Side-chain changes in a minibinder against a GspE N-terminal domain

The surface covered by the binder was a largely hydrophobic patch of beta strands, bordered by loops bearing hydroxyl groups, a tryptophan and an arginine. It belonged to a bacterial type II secretion system protein GspE N-terminal domain-containing protein, of which the target sequence may represent a single domain. All structures and all effects on binding described here came from computation, and none from experiment.

Target sequence: MNTPSRKQFMELVACFKLATEATREALAAEYDQRTQADVAARRPLTPMLAFCMERAGTPARAEAVFNHVLKTSRISYWPLPEVAARLRGNQELKAICFEHFIAPIKATESLLVLCGCNQYDAEGPTAIWQKLAGSKPPFPIVVLSEPERIRKALAQFA

Starting binder, 64 residues: MSAREKKKERMLELARDYAEKNGLDPKEVHEEIEKLISSIEDKDQFVSLSDEVLLEIIEVMFSF

Predicted complex (target, then binder):
Amino acid sequence: MNTPSRKQFMELVACFKLATEATREALAAEYDQRTQADVAARRPLTPMLAFCMERAGTPARAEAVFNHVLKTSRISYWPLPEVAARLRGNQELKAICFEHFIAPIKATESLLVLCGCNQYDAEGPTAIWQKLAGSKPPFPIVVLSEPERIRKALAQFA
Amino acid sequence: MSAREKKKERMLELARDYAEKNGLDPKEVHEEIEKLISSIEDKDQFVSLSDEVLLEIIEVMFSF
């Protein structure tokens, strides 16, 4: 389990009252069951933000959860993530991107733009960067989008 | 002034010039680039970037 992802989870649960003190561990167990189902179905791992947005109960509250992360992360918003075309066939990269729920939306010799939704996850961007870095590693930039937009982008992998 | 502060000021200068040339609101561009710079974890890599790469980043963030 990724400690940075748990920090986002606990912050959102507290801020949006998604569980009481008595039910917090049960909510975490539900999240663990959800990610286990994702692995079994070979889907991208559901990020804690997406899970918390689902538990918000209404579209308006889900939007408020997302806007909280966008505001507190101080990471630029990216409205239309798409996986860079030349990367869509890379199966090793796909696996890392699915595990960390990050879409590599641009990859030039000098620049790597990664779209995610967990402001505390440094491991995912690093793993993707290391997989793509050659003799001259590109400069990485992280941007943020809604989980459902990132999921649509990740479906572009072959 | 530190190398990081010099690079930040250079990037903000390039961003302002970009905004003027492209009819974008300079304050909005400035704020987004400051936010991006503040989010950079590898400060040594940032300091090493050429003007050409800095401009590429700006273009990516504000392309239409």

In the starting model, the binder's second helix ran along a target loop. Glu32 hydrogen-bonded to target Ser76, Lys35 lay against target Arg74 and Ile75, and Leu36 met target Ile141. Binder Ile40, together with Gln45, Phe46 and Leu49 in the following loop, gathered around target Phe139, and Gln45 also bonded to the backbone of target Pro138.

On the binder's third helix, Val53 touched target Ser110, while Glu56 hydrogen-bonded to target Thr108 and Ser110 and rested on Leu111. Binder Ile57 contacted target Leu111, Phe139 and Ile141, Val60 contacted target Trp78, Lys106 and Leu111, and Met61 reached target Val143. Each round altered the binder and was compared with the running best, initially this design.

In round 1, p.Ser39Ala was predicted to be harmless. Serine and alanine at this second-helix position both only grazed target Arg74, so the hydroxyl appeared to contribute little. The starting design remained the running best.

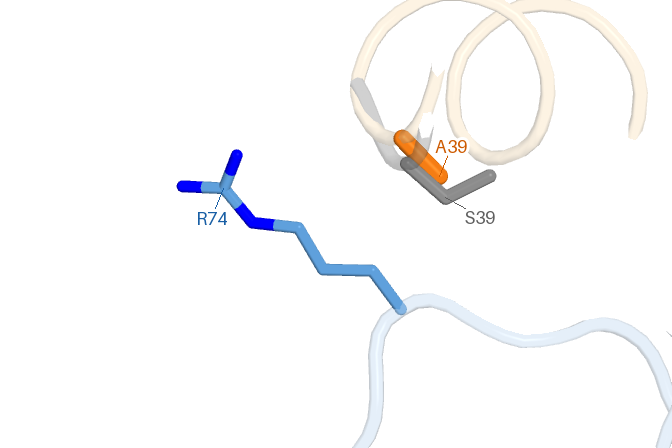
Close-up of p.Ser39Ala near target Arg74, with the old side chain gray, the new one orange and target residues blue. Only one of the repeated predictions is pictured each time, with dashes for its possible hydrogen bonds; only those that persist from model to model count as bonds in the text.

Round 2 tested p.Phe46Ile + p.Val60Phe, a pair predicted to be severely damaging. Ile46 kept only a faint touch on target Phe139, and binder Gln45 lost its backbone hydrogen bond. Phe60 retained target Trp78 and Lys106 but exchanged Leu111 for Ile105 and Val113. Losing an aromatic partner for target Phe139, or forcing a ring into a valine's space, could each have been responsible. Neither change was kept.

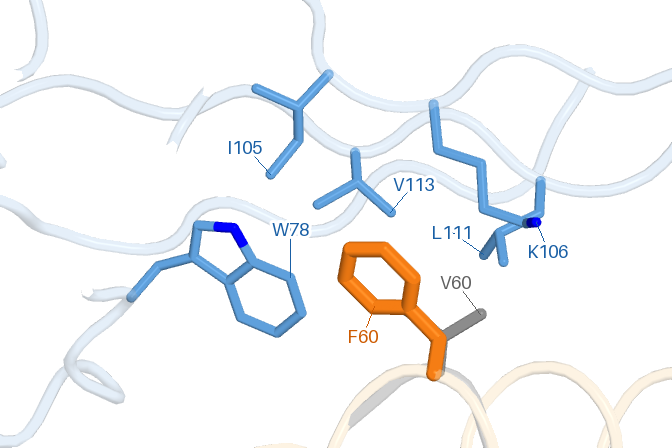
Position 60 with p.Val60Phe, among target Trp78, Ile105, Lys106, Leu111 and Val113.

The combination p.Lys35Arg + p.Ser39Ala + p.Phe64Lys, in round 3, was predicted to be advantageous. The binder's terminal Phe64 had made no stable contact, whereas Lys64 lay along target Trp78 and Pro79 and hydrogen-bonded to the backbone of Tyr77. Lysine suits such a site, since its methylene chain can cover rings while its amine reaches a carbonyl. Binder Arg35 stayed on target Arg74 without Ile75, and Ala39 still skimmed Arg74. The lysine was the most plausible source of the gain, although it was not tested alone. All three changes entered the running best.

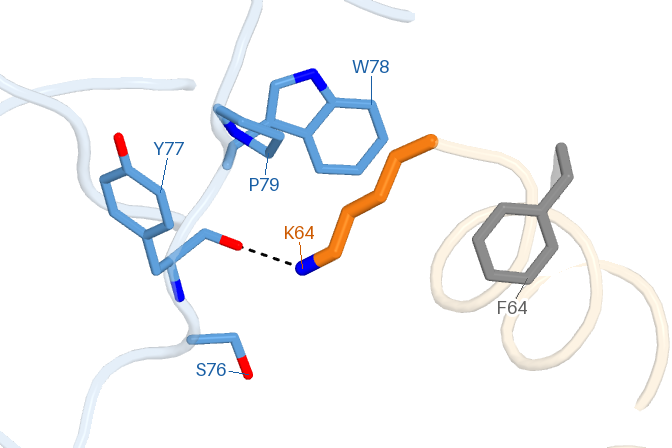
The p.Phe64Lys change beside target Ser76, Tyr77, Trp78 and Pro79, with the old binder laid onto the new pose.

Round 4 introduced p.Arg35Asn + p.Leu49Phe and was predicted to be very harmful. The variant could not be placed reliably on the target, so its contacts were unknown. Asparagine may have been too short to follow target Arg74, or phenylalanine too bulky for the leucine's place beside target Phe139. The pair was discarded.

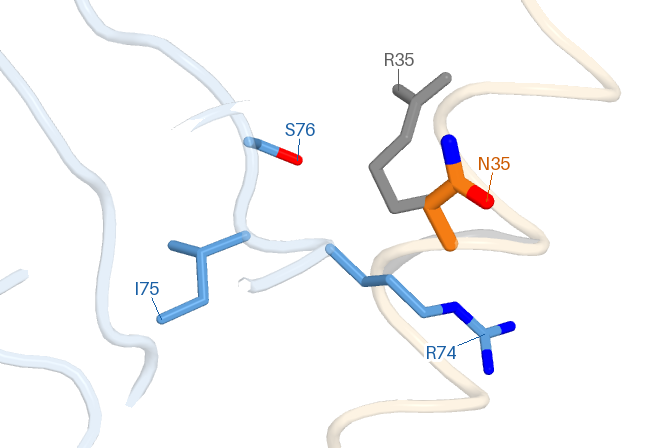
Position 35 with p.Arg35Asn near target Arg74, Ile75 and Ser76, the variant superposed on the earlier design's pose.

For round 5, the changes were p.Ala39Gln + p.Leu49Phe + p.Lys64Phe, and the predicted effect was highly damaging. Gln39 gained a hydrogen bond to the backbone of target Val142, but restoring Phe64 removed the terminal contacts with target Tyr77, Trp78 and Pro79. Phe49 still met target Phe139, yet binder Phe46 no longer did, and Gln45 lost its backbone bond. This suggested that the larger ring disturbed its neighbours in the loop, though its effect was not isolated. The running best stood.

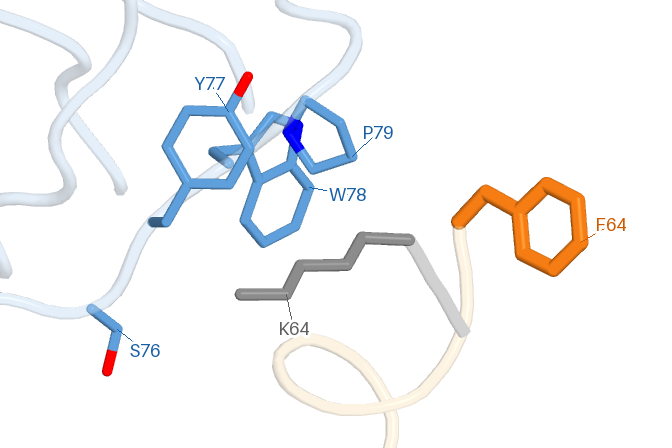
The binder's terminus with p.Lys64Phe, next to target Ser76, Tyr77, Trp78 and Pro79.

Round 6, p.Glu32Ala + p.Asp42Thr + p.Gln45Met, was predicted to be tolerated. The hydrogen bonds from binder positions 32 and 45 to target Ser76 and Pro138 both disappeared, as did the contacts of binder Arg35 and Leu36. Met45 stayed against target Phe139, where binder Lys43 joined it, and position 42 remained off the interface. Either the two bonds were worth little, as is common for exposed ones, or the new packing offset their loss. The changes were not carried forward.

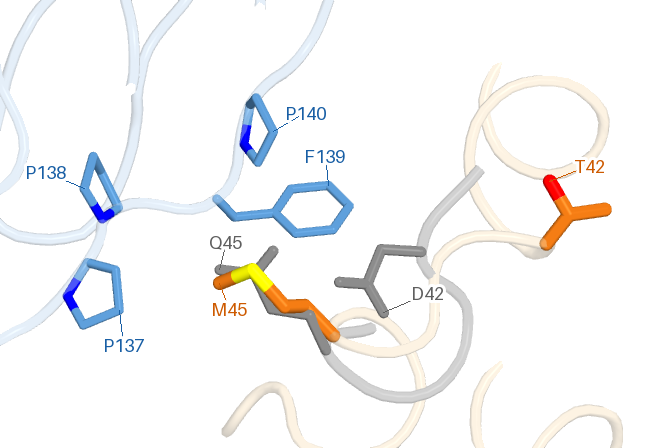
The p.Gln45Met and p.Asp42Thr changes beside target Pro137, Pro138, Phe139 and Pro140.

In round 7, p.Asp42Asn alone was predicted to be harmless. The aspartate had no lasting partner and the asparagine merely brushed target Phe139, so the charge at this loop position seemed unimportant. Asp42 was retained.

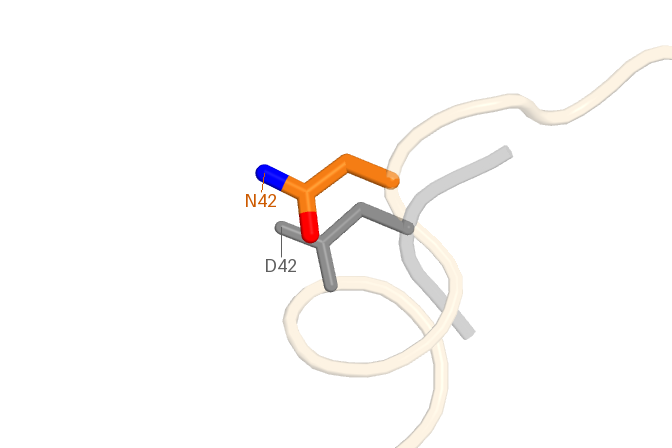
Close-up of p.Asp42Asn, with no target residue near enough to be drawn.

Round 8 combined p.Glu32Asn + p.Gln45Phe + p.Val53Thr, which was predicted to be strongly harmful. No dependable model of the complex emerged. Round 6 had tolerated losing the hydrogen bonds at positions 32 and 45, so that loss alone was an unlikely explanation. Another ring near target Phe139, or a polar threonine replacing the valine against target Ser110, might have fitted poorly. The set was dropped.

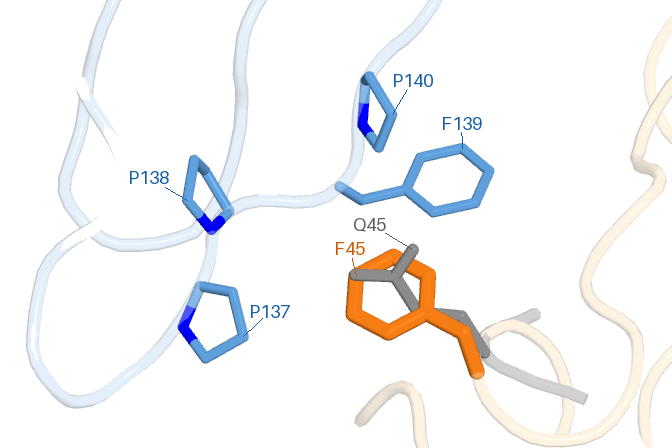
Position 45 with p.Gln45Phe, alongside target Pro137, Pro138, Phe139 and Pro140.

The single change of round 9, p.Glu56His, was predicted to be severely damaging. Glutamate had bonded to target Thr108 and Ser110 while its aliphatic stem rested on Leu111, and with histidine the binder had no convincing placement. A carboxylate on a flexible arm is well suited to neighbouring hydroxyls, and the shorter, stiffer histidine probably could not reproduce that geometry. Glu56 stayed.

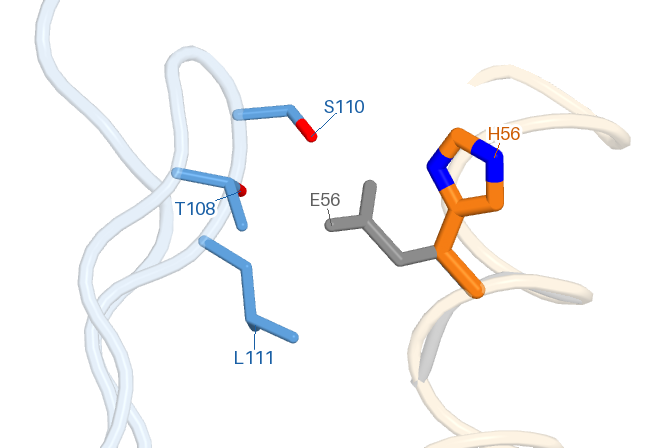
The p.Glu56His variant laid onto the earlier design's pose, with target Thr108, Ser110 and Leu111.

Round 10 brought p.Asp42Asn + p.Glu56Ala + p.Val60Ala, predicted together to be very harmful. The binding arrangement was again uncertain. Because Asn42 had been neutral alone, the alanines were the likely cause: one removed the carboxylate facing target Thr108 and Ser110, and the other trimmed the side chain covering target Trp78 and Leu111. Their shares could not be separated, and the running best was unchanged.

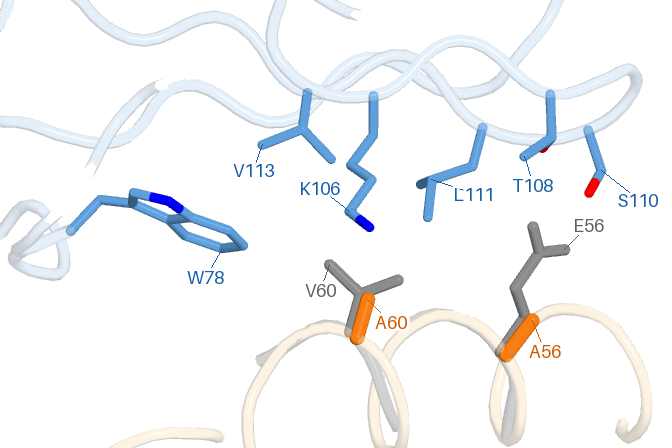
The p.Val60Ala and p.Glu56Ala changes on the earlier design's pose, facing target Trp78, Lys106, Thr108, Ser110, Leu111 and Val113.

In round 11, p.Leu36Phe + p.Met61Phe + p.Lys64Glu was predicted to be damaging. Phe36 added target Phe139 to its contact with Ile141, Phe61 left target Val143 for Ser76, and binder Val60 slid from target Leu111 to Val113. Glu64 made none of the lysine's contacts, consistent with a carboxylate being unable to donate a hydrogen bond to a backbone carbonyl. Both that loss and the altered packing may have counted, and none of the changes was adopted.

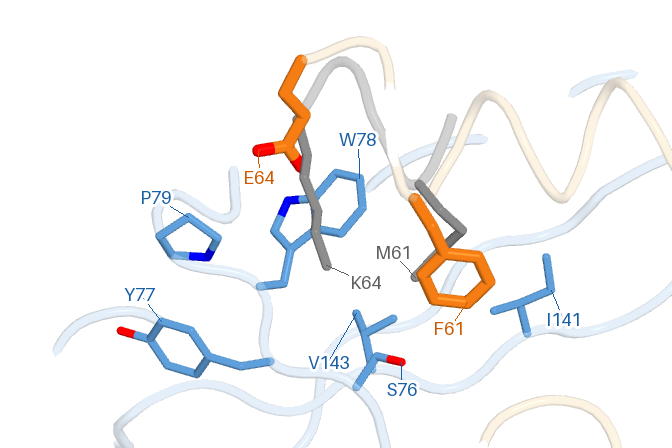
The p.Lys64Glu and p.Met61Phe changes with target Ser76, Tyr77, Trp78, Pro79, Ile141 and Val143.

Round 12 made only p.Ile57Leu, which was predicted to be harmful. Both isomers touched target Leu111, Phe139 and Ile141, so the contacts did not explain the result. Isoleucine's beta-branched shape may simply have filled this hydrophobic site more closely, and it was kept.

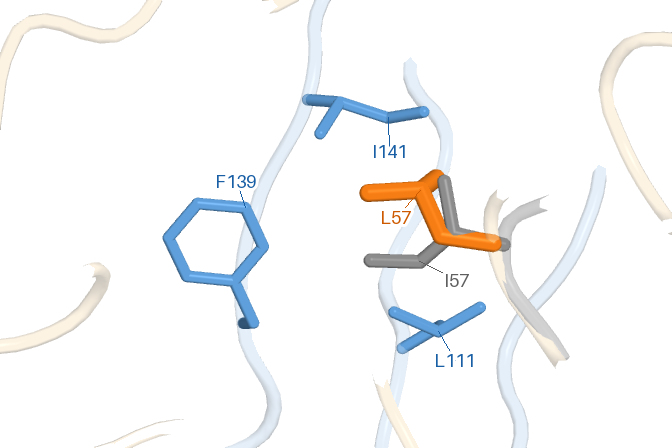
Close-up of p.Ile57Leu against target Leu111, Phe139 and Ile141.

In round 13, p.Gln45Gly was predicted to be helpful. Glycine gave up the bond to target Pro138 and scarcely reached Phe139, while binder Lys43 settled against that ring. Binder Leu36 also lost target Ile141, and Ile57 lost Phe139. These contacts hardly accounted for a gain, especially as Lys43 had made the same contact in round 6 without net benefit. Glycine may have allowed the loop a more relaxed backbone conformation. This variant became the running best.

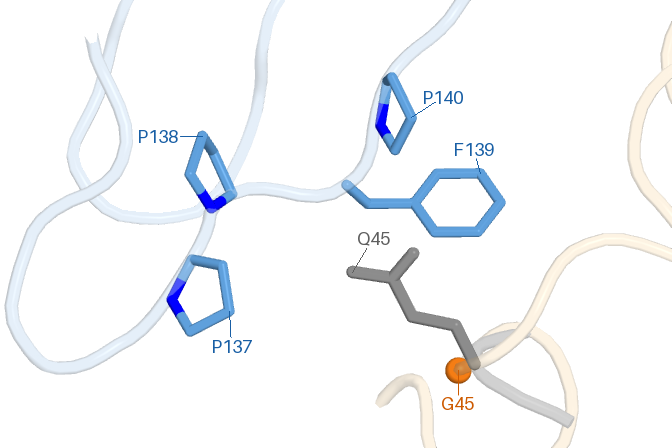
The binder loop with p.Gln45Gly, beside target Pro137, Pro138, Phe139 and Pro140.

Round 14 consisted of p.Glu32Met + p.Arg35Lys + p.Phe46Glu and was predicted to be highly damaging. No trustworthy bound structure was obtained. Position 32 had earlier tolerated losing its bond to target Ser76, and Lys35 restored the starting residue where arginine was now only grazing target Arg74. Suspicion therefore fell mainly on Glu46, which put a charge in place of a ring against target Phe139. The changes were set aside.

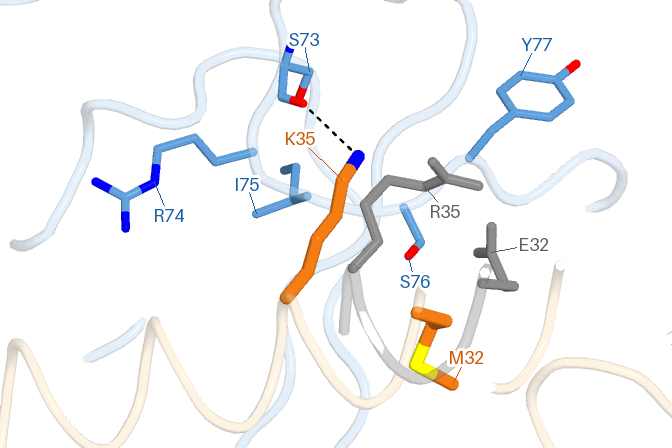
The p.Arg35Lys and p.Glu32Met changes along target Ser73, Arg74, Ile75, Ser76 and Tyr77.

The pair in round 15, p.Asp42Asn + p.Val53Ile, was predicted to be tolerated. Position 42 stayed clear of the target, Ile53 met target Ser110 as valine had, and binder Ile57 regained target Phe139. There was apparently room for an extra methyl group but no reward for it, and the running best did not change.

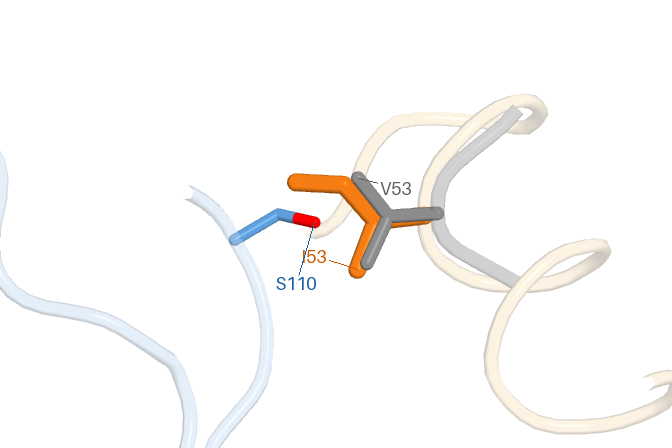
Close-up of p.Val53Ile next to target Ser110.

Round 16 tested p.Met11Leu + p.Phe62Met, which was predicted to be advantageous. Neither position, in the first and third helices respectively, held a stable target contact before or after, although binder Leu36 returned to target Ile141. The benefit was presumably indirect, perhaps through the packing of the binder's own helices, and could not be assigned to either change. Both joined the running best.

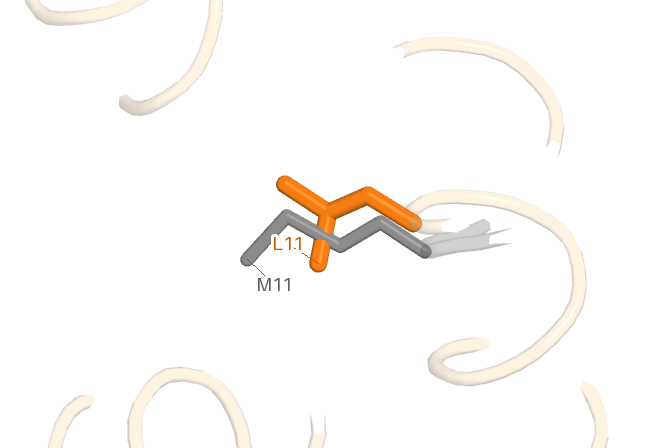
Close-up of p.Met11Leu, where no target residue lies close enough to be shown.

In round 17, p.Val60Ile + p.Met61Phe was predicted to be harmless. Ile60 kept target Trp78 and traded Leu111 for Lys106, while Phe61 extended from target Val143 to Ser76, Trp78 and Ile141. Binder Ile40 and Val53 picked up target Ile141 and Leu111, respectively. However, binder Leu36 lost target Ile141, and the hydrogen bonds from Glu32 to target Ser76 and from Glu56 to target Ser110 disappeared. The added packing seemed to be balanced by these losses, and the pair was not kept.

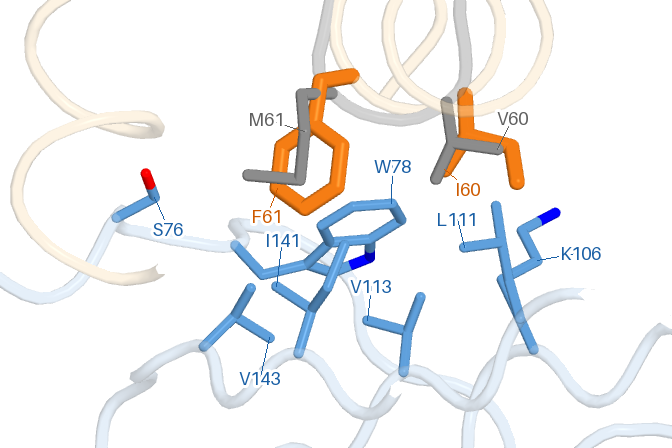
The p.Met61Phe and p.Val60Ile changes among target Ser76, Trp78, Lys106, Leu111, Val113, Ile141 and Val143.

The best design overall was that of round 16, carrying p.Met11Leu + p.Lys35Arg + p.Ser39Ala + p.Gln45Gly + p.Phe62Met + p.Phe64Lys. Its predicted binding was far better than that of the starting design, and its interface was modelled with confidence.

Final binder sequence: MSAREKKKERLLELARDYAEKNGLDPKEVHEEIERLISAIEDKDGFVSLSDEVLLEIIEVMMSK

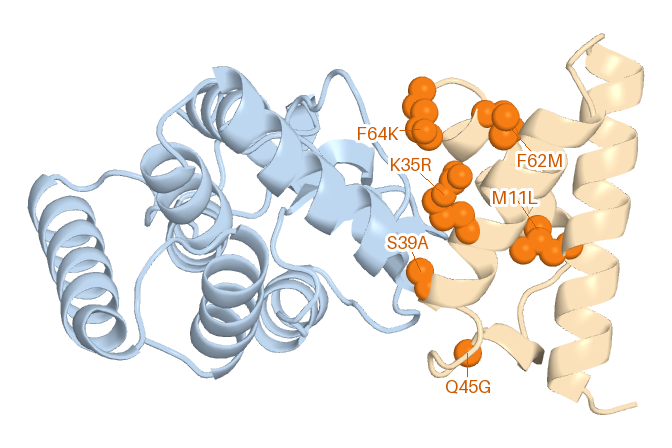
The whole final complex, with the target pale blue, the binder pale orange and side chains differing from the start as orange spheres.

The predictions favored closely fitted hydrophobic side chains over the target's strands. Binder Ile40, Phe46, Leu49 and the stem of Lys43 surrounded target Phe139, Leu36 and Ile57 covered target Ile141, Ile57 and Val60 covered target Leu111, and Met61 met target Val143. At the margins, they favored glutamate at binder position 56 for target Thr108 and Ser110, and lysine at 64 for the Tyr77 backbone, Trp78 and Pro79. Glycine was preferred at binder position 45, valine or isoleucine served at 53, and a long side chain at 35 lay along target Arg74. Position 42 and the hydrogen bond from position 32 appeared to matter little.

The clearest changes to avoid, each computed alone, were histidine at binder position 56 and leucine at 57. Evidence from combined changes also weighed against replacing Phe46 or Lys64, placing phenylalanine at 49, and making position 60 much larger or smaller. Across the rounds, the models favored a good fit of shape and chemistry over added bulk or additional hydrogen bonds.